A tryptophan in a loop near the end of the chain marks the binding site on this target, a bacterial GrpB family protein. The starting design, a 64-residue minibinder, rested the end of its third helix against it.

Target sequence: MDLHEQARRALGHVSIARPDPSWPAHFAQERERLQPFLGRVADELQHYGSTAIPELRAKPIIDMMAPVTSLDRADELGENLATTGYCKIDAGFFKRRFFRKVVTGADLAYHLHLVVSPNWPVKNELLLRDWLIQHQDVARAYETLKVKLAAAYGDDMPRYTEGKSSFLRRAVNDARLHMGLPAERNWEE

Starting binder: MFRFFRLFEQEGDEGRALRKFLEKKFEEKKEEKDDEEEEEELEEELEEIFLDLKKIFRKEYIFS

The predicted pose of the binder on its target:
Amino acid sequence: MDLHEQARRALGHVSIARPDPSWPAHFAQERERLQPFLGRVADELQHYGSTAIPELRAKPIIDMMAPVTSLDRADELGENLATTGYCKIDAGFFKRRFFRKVVTGADLAYHLHLVVSPNWPVKNELLLRDWLIQHQDVARAYETLKVKLAAAYGDDMPRYTEGKSSFLRRAVNDARLHMGLPAERNWEE
Amino acid sequence: MFRFFRLFEQEGDEGRALRKFLEKKFEEKKEEKDDEEEEEELEEELEEIFLDLKKIFRKEYIFS
């Protein structure tokens, strides 16, 4: 087993939960908790990702996104979040700031993206969410793929993640073409 | 070893697990008393693994 494979196996498990109808309520409650720290930015906050899609099996992660006018503004807001359990995560993003809160003692996490997005609310992640909500056959195919990948690569999160890439790119670009937008090769930022 | 990883201070659970694994591998190699050239080659390989997997963490965080 080479070092790269050993490293991948050290990263923890991928677990796909049954759909939880309370995930939208968790988002709504978290949006309320964030209001004092994000101000008007919280008014634009969007629940997205797999937990925003009704009846879809997903990792129990509440993906959230809101626009900011600049990364400096996102950094200012992020300093206020330190007391809330959110930690800034340096994942190499250059047009957003990313924060994560893991709920102690529960299988639930919140992912907060503060993004510089001039065409908001036209944003690929939101187009993908809306596409999957409106096209149940695509959502079922995505779920089937994720379940298969979690079974094959549950202890190899990078392989799980890479296994989704072609599907997500196709779905995003189908959503974009439906909206009259050109396809994007690198839709993720 | 610490110099190599000091620039990556803000990381999630996956990032911490990866750092811990890579640090362990580097320390195990030093305990084998290998020469400095082999240590440098290992450190370069570990850095490449870290950067590669960090890009994959980014992909996963975009749409979970």

Besides reaching that tryptophan, W187, the binder used its second and third helices to cover the target's first helix, from L3 to L11. All structures and outcomes here were computed, and none was confirmed by experiment. Each variant was made from, and compared with, the best design so far, called the template. Edited positions always belong to the binder.

## Variant 1: positions 60 and 61

The first edits were E to D at position 60 and Y to L at position 61, in the third helix. E60 formed salt bridges with target K59 and K164, while Y61 lay against target A91, F98 and H111. Predicted affinity worsened.

D60 no longer reached target K164, and L61 touched target F93 and F98. Leucine may fill this space less well than a broad aromatic ring, though the edits were not separated.

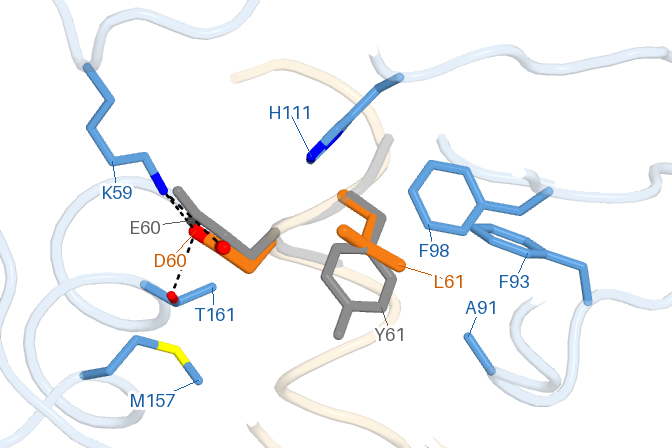
E to D at position 60 and Y to L at position 61 near target K59, F98 and H111, with old side chains gray, new ones orange and target residues blue. In every panel, a dashed line is a polar contact in that particular model; the text follows the consensus of the predictions, so the two can differ.

## Variant 2: positions 10 and 62

Q to S at position 10 came with I to V at position 62. Q10, in a loop, touched target K88 and made a backbone hydrogen bond with D90. I62 nestled against target F93, E125, W187 and E188. The computed effect on binding was about neutral.

S10 kept only the backbone bond, and V62 retained isoleucine's partners. Smaller side chains seemed adequate here, but the template stayed unchanged.

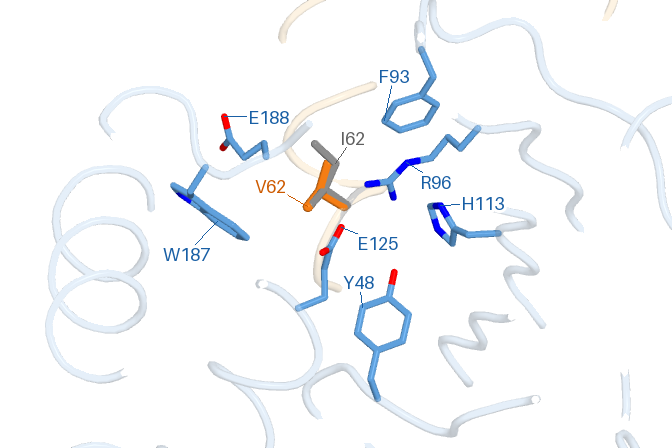
I to V at position 62, among target Y48, F93, E125 and W187.

## Variant 3: positions 49 and 54

Next came I to S at position 49 and K to I at position 54. I49 covered target L3 and H4, while K54 formed a salt bridge and a hydrogen bond with target D90. The pair left a far weaker predicted binder.

S49 only grazed target H4, and I54 touched target A91 without bonding to D90. Lost nonpolar packing, lost polar bonds or both could explain the drop.

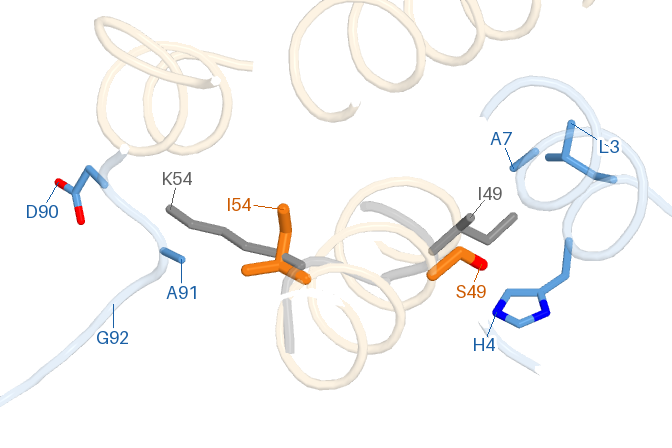
I to S at position 49 and K to I at position 54, with target L3, H4, D90 and A91.

## Variant 4: positions 14 and 49

This variant combined E to Q at position 14 with I to V at position 49. E14, in the second helix, paired with target R100, and I49 sat on target L3 and H4. Modelled affinity fell sharply.

Uncharged Q14 lost the salt bridge, whereas V49 kept its neighbors. That points toward the missing charge, although valine's smaller size may also have mattered.

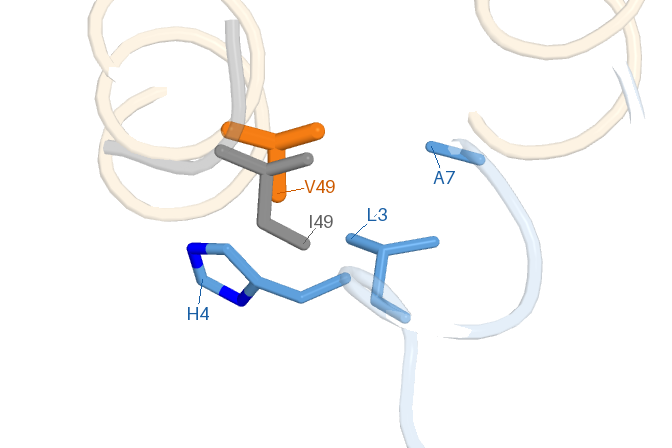
I to V at position 49, beside target L3, H4 and A7.

## Variant 5: positions 10 and 14

Q to R at position 10 and E to V at position 14 changed the residues facing target K88 and R100, respectively. The predicted effect was unfavorable for binding.

R10 preserved glutamine's contacts, but V14 lost the salt bridge and merely brushed target L11. The missing acid again looked like the cause.

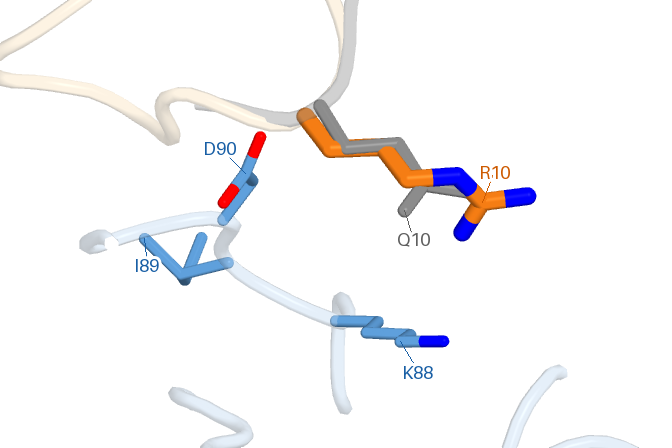
Q to R at position 10, beside target K88, I89 and D90.

## Variant 6: positions 59 and 60

The edits were K to R at position 59 and E to K at position 60. Binder K59 paired with target E188, and binder E60 with target K59 and K164. The result was expected to bind more weakly.

R59 added a salt bridge to target E162, but K60 lost glutamate's bridges and sat near the target's K59. Repulsion between like charges probably outweighed the gain.

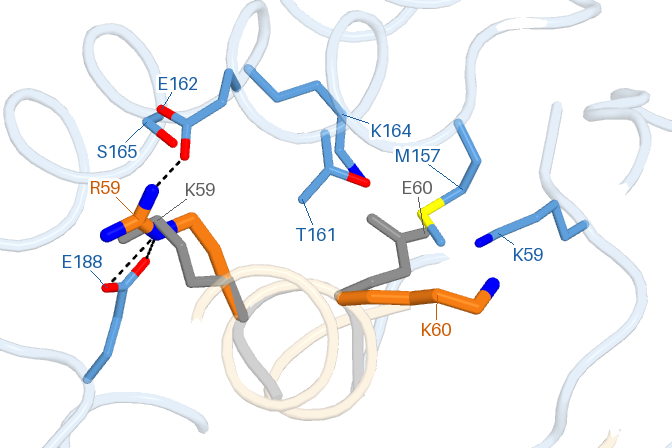
K to R at position 59 and E to K at position 60, with target K59, E162, K164 and E188.

## Variant 7: positions 10 and 13

Q to D at position 10 accompanied D to W at position 13. Q10 lay along target K88 and D90, while D13 hardly reached target R100 and V102. Computed affinity declined.

D10 lost the backbone bond and most of its contact, and W13 settled on target L11. An acid near target D90 may have been unwelcome, as may the removal of one near R100.

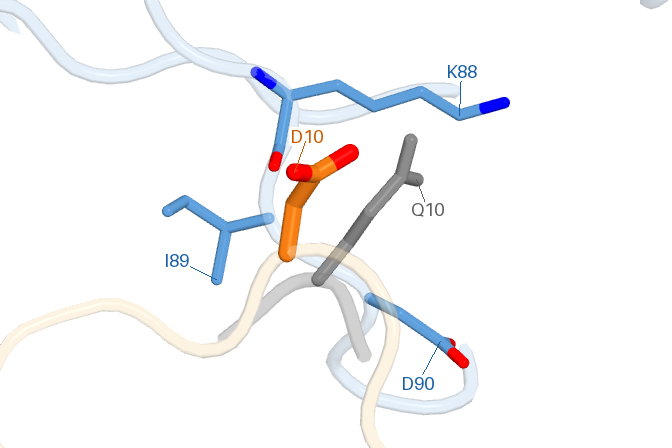
Q to D at position 10, near target K88, I89 and D90.

## Variant 8: positions 52 and 53

D to E at position 52 was paired with L to I at position 53. D52 hydrogen-bonded to target H4, and L53 fitted among target A7, R8 and P158. The modelled effect on binding was unfavorable.

E52 kept its bond, but I53 lost target P158, and hydrogen bonds to target G92 and S50 disappeared elsewhere. Isoleucine branches closer to the backbone than leucine and may have spanned this gap poorly.

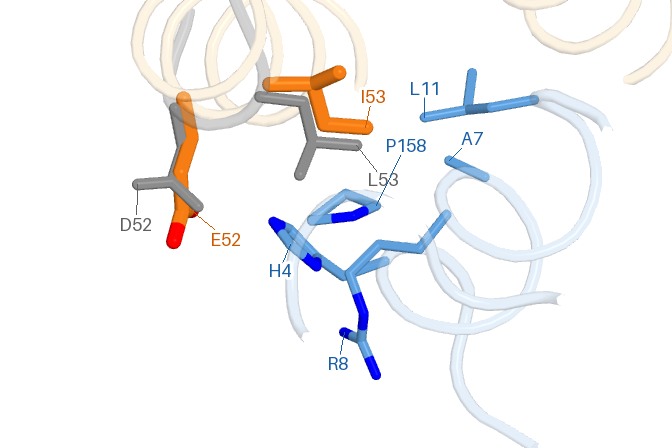
D to E at position 52 and L to I at position 53, with target H4, A7, R8 and P158.

## Variant 9: positions 62 and 64

At the binder's tail came I to E at position 62 and S to V at position 64. I62 touched target F93, E125, W187 and E188, and S64 bonded to target S50 and D63. The edits left about as good a binder in the prediction, and neither was kept.

E62 packed only against target F93, while V64 met target K59, I61 and D63. Both retained their backbone hydrogen bonds, which may explain the tolerance.

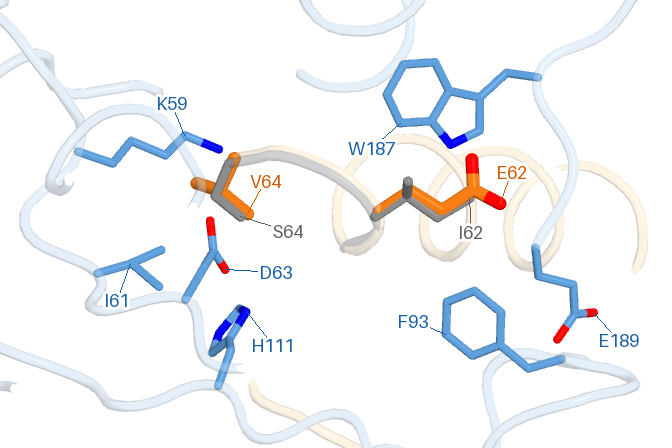
I to E at position 62 and S to V at position 64, with target I61, D63, F93 and W187.

## Variant 10: positions 57 and 63

This variant carried F to I at position 57 and F to W at position 63. F57 touched target L11 and M157, and F63 occupied a pocket lined by target Y48, G49, E125, L128 and L132. Predicted affinity improved, and both edits entered the template.

I57 kept the same partners. W63 additionally reached target R129 and L168 and hydrogen-bonded to S50 and Y142, although binder S64 lost its bonds to S50. Tryptophan's larger ring system and polar NH plausibly suited the pocket, but position 57 may have contributed too.

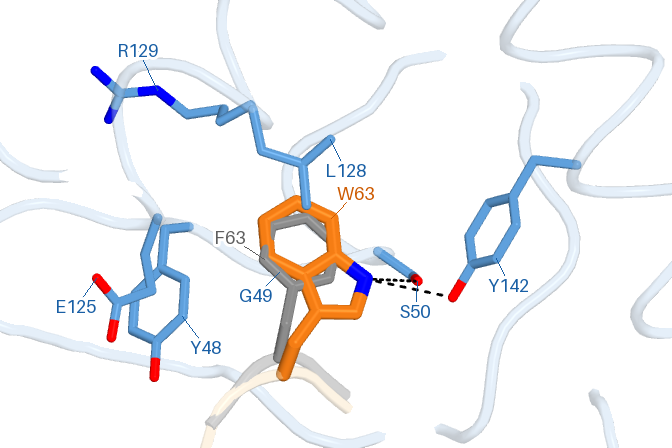
F to W at position 63, among target Y48, S50, L128, R129 and Y142.

## Variant 11: positions 13 and 61

D to W at position 13 returned, now with Y to H at position 61. In this template D13 formed a salt bridge with target R100, and Y61 touched target I89, A91 and F98. The computed effect was unfavorable for binding.

W13 lost the bridge, and H61 lost target I89 and A91. Either the missing charge or the smaller, more polar ring could have been responsible.

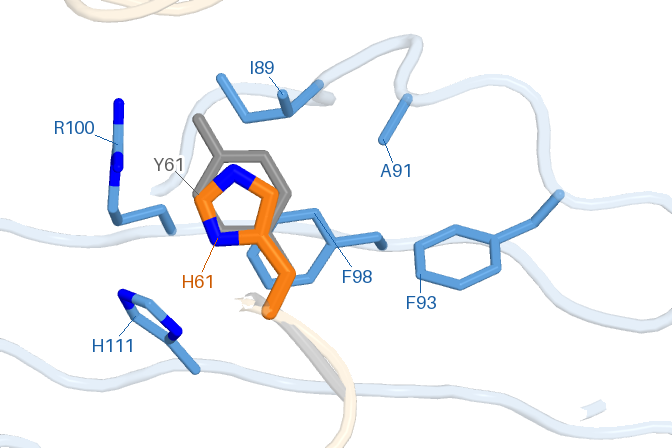
Y to H at position 61, near target I89, A91 and F98.

## Variant 12: positions 60 and 64

Next were E to V at position 60 and S to F at position 64. E60 bonded to target K59, T161 and K164, while S64 touched target I61 and bonded to D63. The pair left a weaker predicted binder.

V60 lost those polar bonds. F64 moved to target Y48, L128, L132 and their neighbors, and binder I62 lost its backbone bond to Y48. The new ring may have disturbed the tail by competing for the pocket used by binder W63.

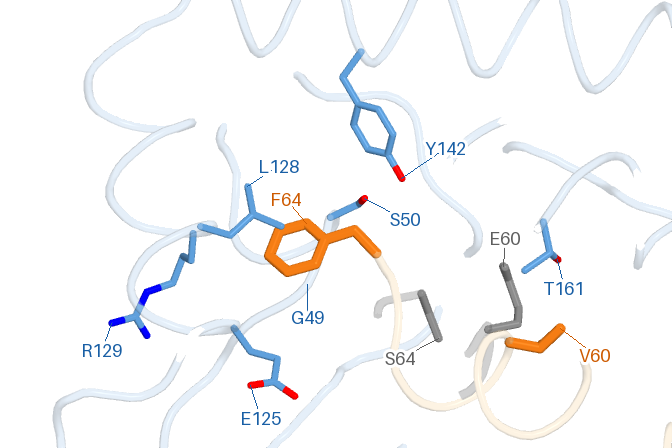
E to V at position 60 and S to F at position 64, with target S50, L128, Y142 and T161.

## Variant 13: positions 8 and 18

F to T at position 8 came with L to G at position 18. F8, in a loop, leaned on target D90, and L18, in the second helix, on target L11. Modelled affinity worsened greatly.

T8 made no consistent contact, and G18 scarcely reached L11. Both edits removed nonpolar bulk, and glycine may also have loosened the helix.

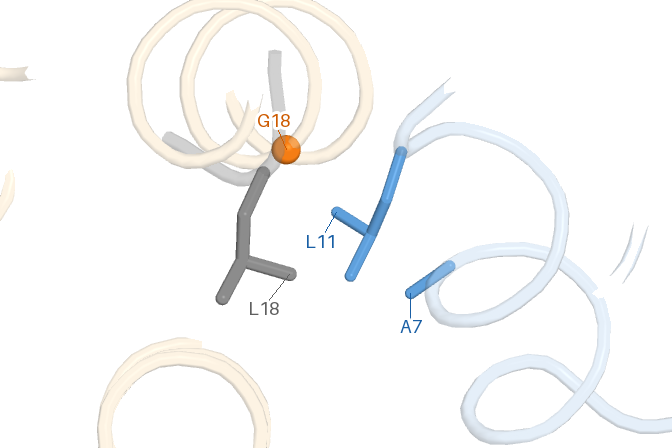
L to G at position 18, beside target A7 and L11.

## Variant 14: positions 10 and 59

The edits were Q to F at position 10 and K to E at position 59. Q10 contacted target K88 and D90, and binder K59 rested against target E188. The predicted effect on binding was roughly neutral, so the template stood.

F10 traded its contacts, including the backbone bond, for target A91. E59 sat near the like-charged target E188 but hydrogen-bonded to S165. Gains and losses may have balanced.

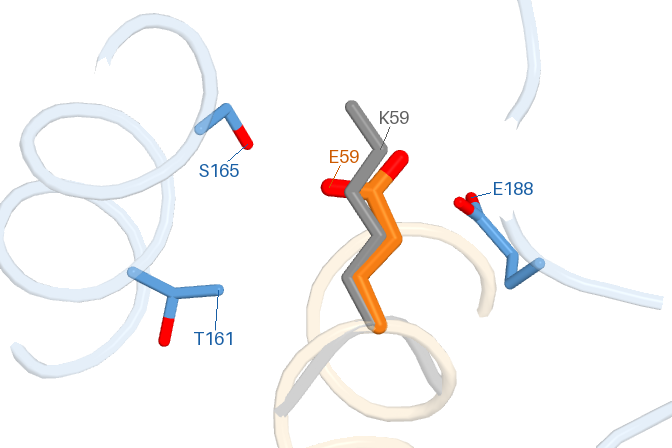
K to E at position 59, with target T161, S165 and E188.

## Variant 15: positions 9 and 17

E to P at position 9 was combined with A to R at position 17. E9 had no lasting contact with the target, and A17 touched target L11. The edits made a stronger predicted binder, which became the template.

P9 met target D90, and its binder neighbors F8 and Q10 gained contacts on the same target loop. R17 stretched across target A10, L11 and G12 without forming a salt bridge. Proline may have steadied the binder's loop while arginine's long side chain added packing.

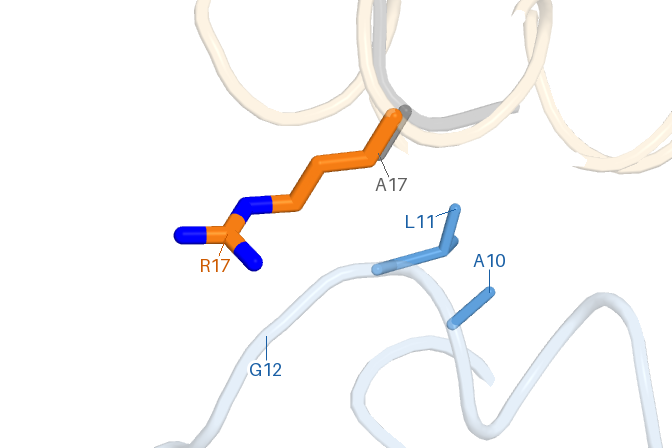
A to R at position 17, against target A10, L11 and G12.

## Variant 16: positions 29 and 54

This variant had K to E at position 29 and K to R at position 54. K29 made no regular target contact, and K54 hydrogen-bonded to the backbone of target D90. Computed affinity was roughly maintained, and the template stayed.

E29 also went without a partner. R54 kept the bond, added a salt bridge to D90 and touched target A91, but binder F8 and P9 lost their hold there, perhaps cancelling the benefit.

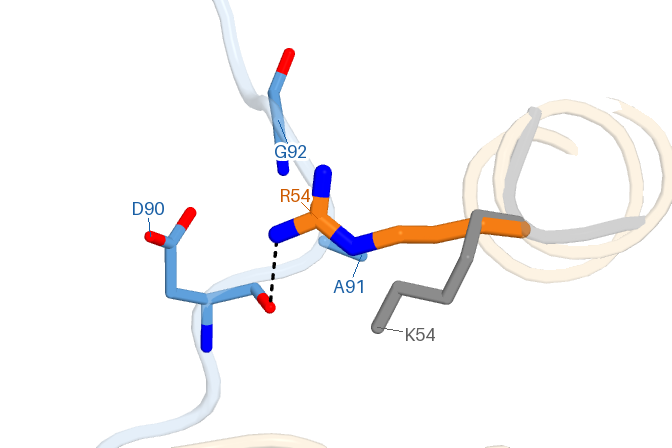
K to R at position 54, beside target D90, A91 and G92.

## Variant 17: positions 54 and 59

K to R at position 54 was tried with K to E at position 59. Binder K54 bonded to target D90, and binder K59 had a salt bridge with target E188. The modelled effect on binding was about neutral, and neither edit was carried forward.

R54 again gained contacts as binder F8 and P9 lost theirs. E59 exchanged the bridge for a hydrogen bond to target S165, suggesting that the bridge was replaceable.

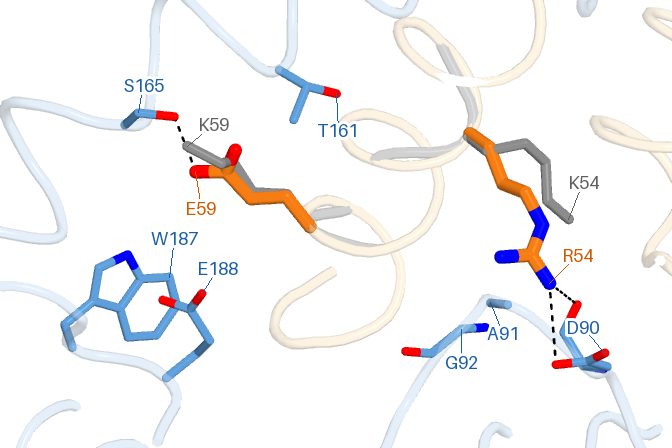
K to R at position 54 and K to E at position 59, with target D90, A91, S165 and E188.

## Variant 18: positions 60 and 61

E to G at position 60 accompanied Y to F at position 61. E60 bridged to target K59 and K164, and Y61 lay against target I89, A91, F98 and H111. The pair left an about equally good predicted binder and was not adopted.

G60 gave up nearly all contact, while F61 packed against target A91, F93 and F98. The contacts do not readily explain why losing the salt bridges cost so little, unless phenylalanine compensated.

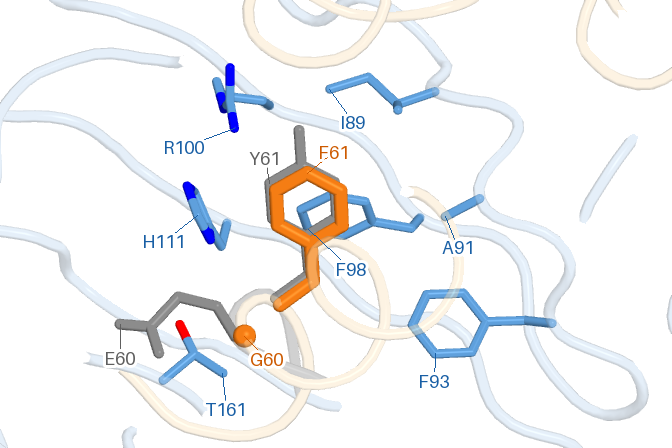
E to G at position 60 and Y to F at position 61, with target A91, F93, F98 and T161.

## What this target wants

The best design was variant 15, which carried E to P at position 9, A to R at position 17, F to I at position 57 and F to W at position 63.

Final binder: MFRFFRLFPQEGDEGRRLRKFLEKKFEEKKEEKDDEEEEEELEEELEEIFLDLKKIIRKEYIWS

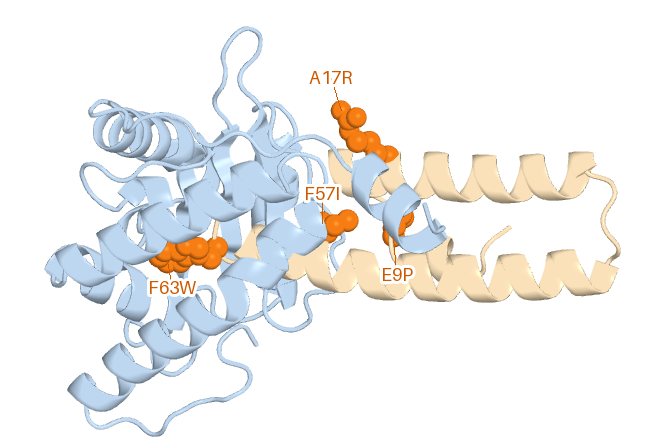
The whole final complex, with the target pale blue, the binder pale orange and side chains that differ from the start as orange spheres.

The predictions favor close packing over the target's first helix, supplied by binder L18, F21, I49, L53 and I57 and the long side chain of R17. They favor acids at positions 13 and 14 facing target R100, and lysine or arginine at 54 facing target D90, with binder F8 and P9 alongside. At the tail, they favor tyrosine or phenylalanine at 61 against target F98, and tryptophan at 63 in the pocket by target Y48 and Y142. Because edits came in pairs, each preference is an inference.

Positions 10, 59 and 62 accepted varied side chains. The predictions argue against shrinking the nonpolar residues at 8, 18 and 49, removing the acid at 14 or putting isoleucine at 54, all of which featured in the largest losses. They also disfavor lysine at 60, near the target's own lysines, and a bulky ring at 64 beside the one at 63.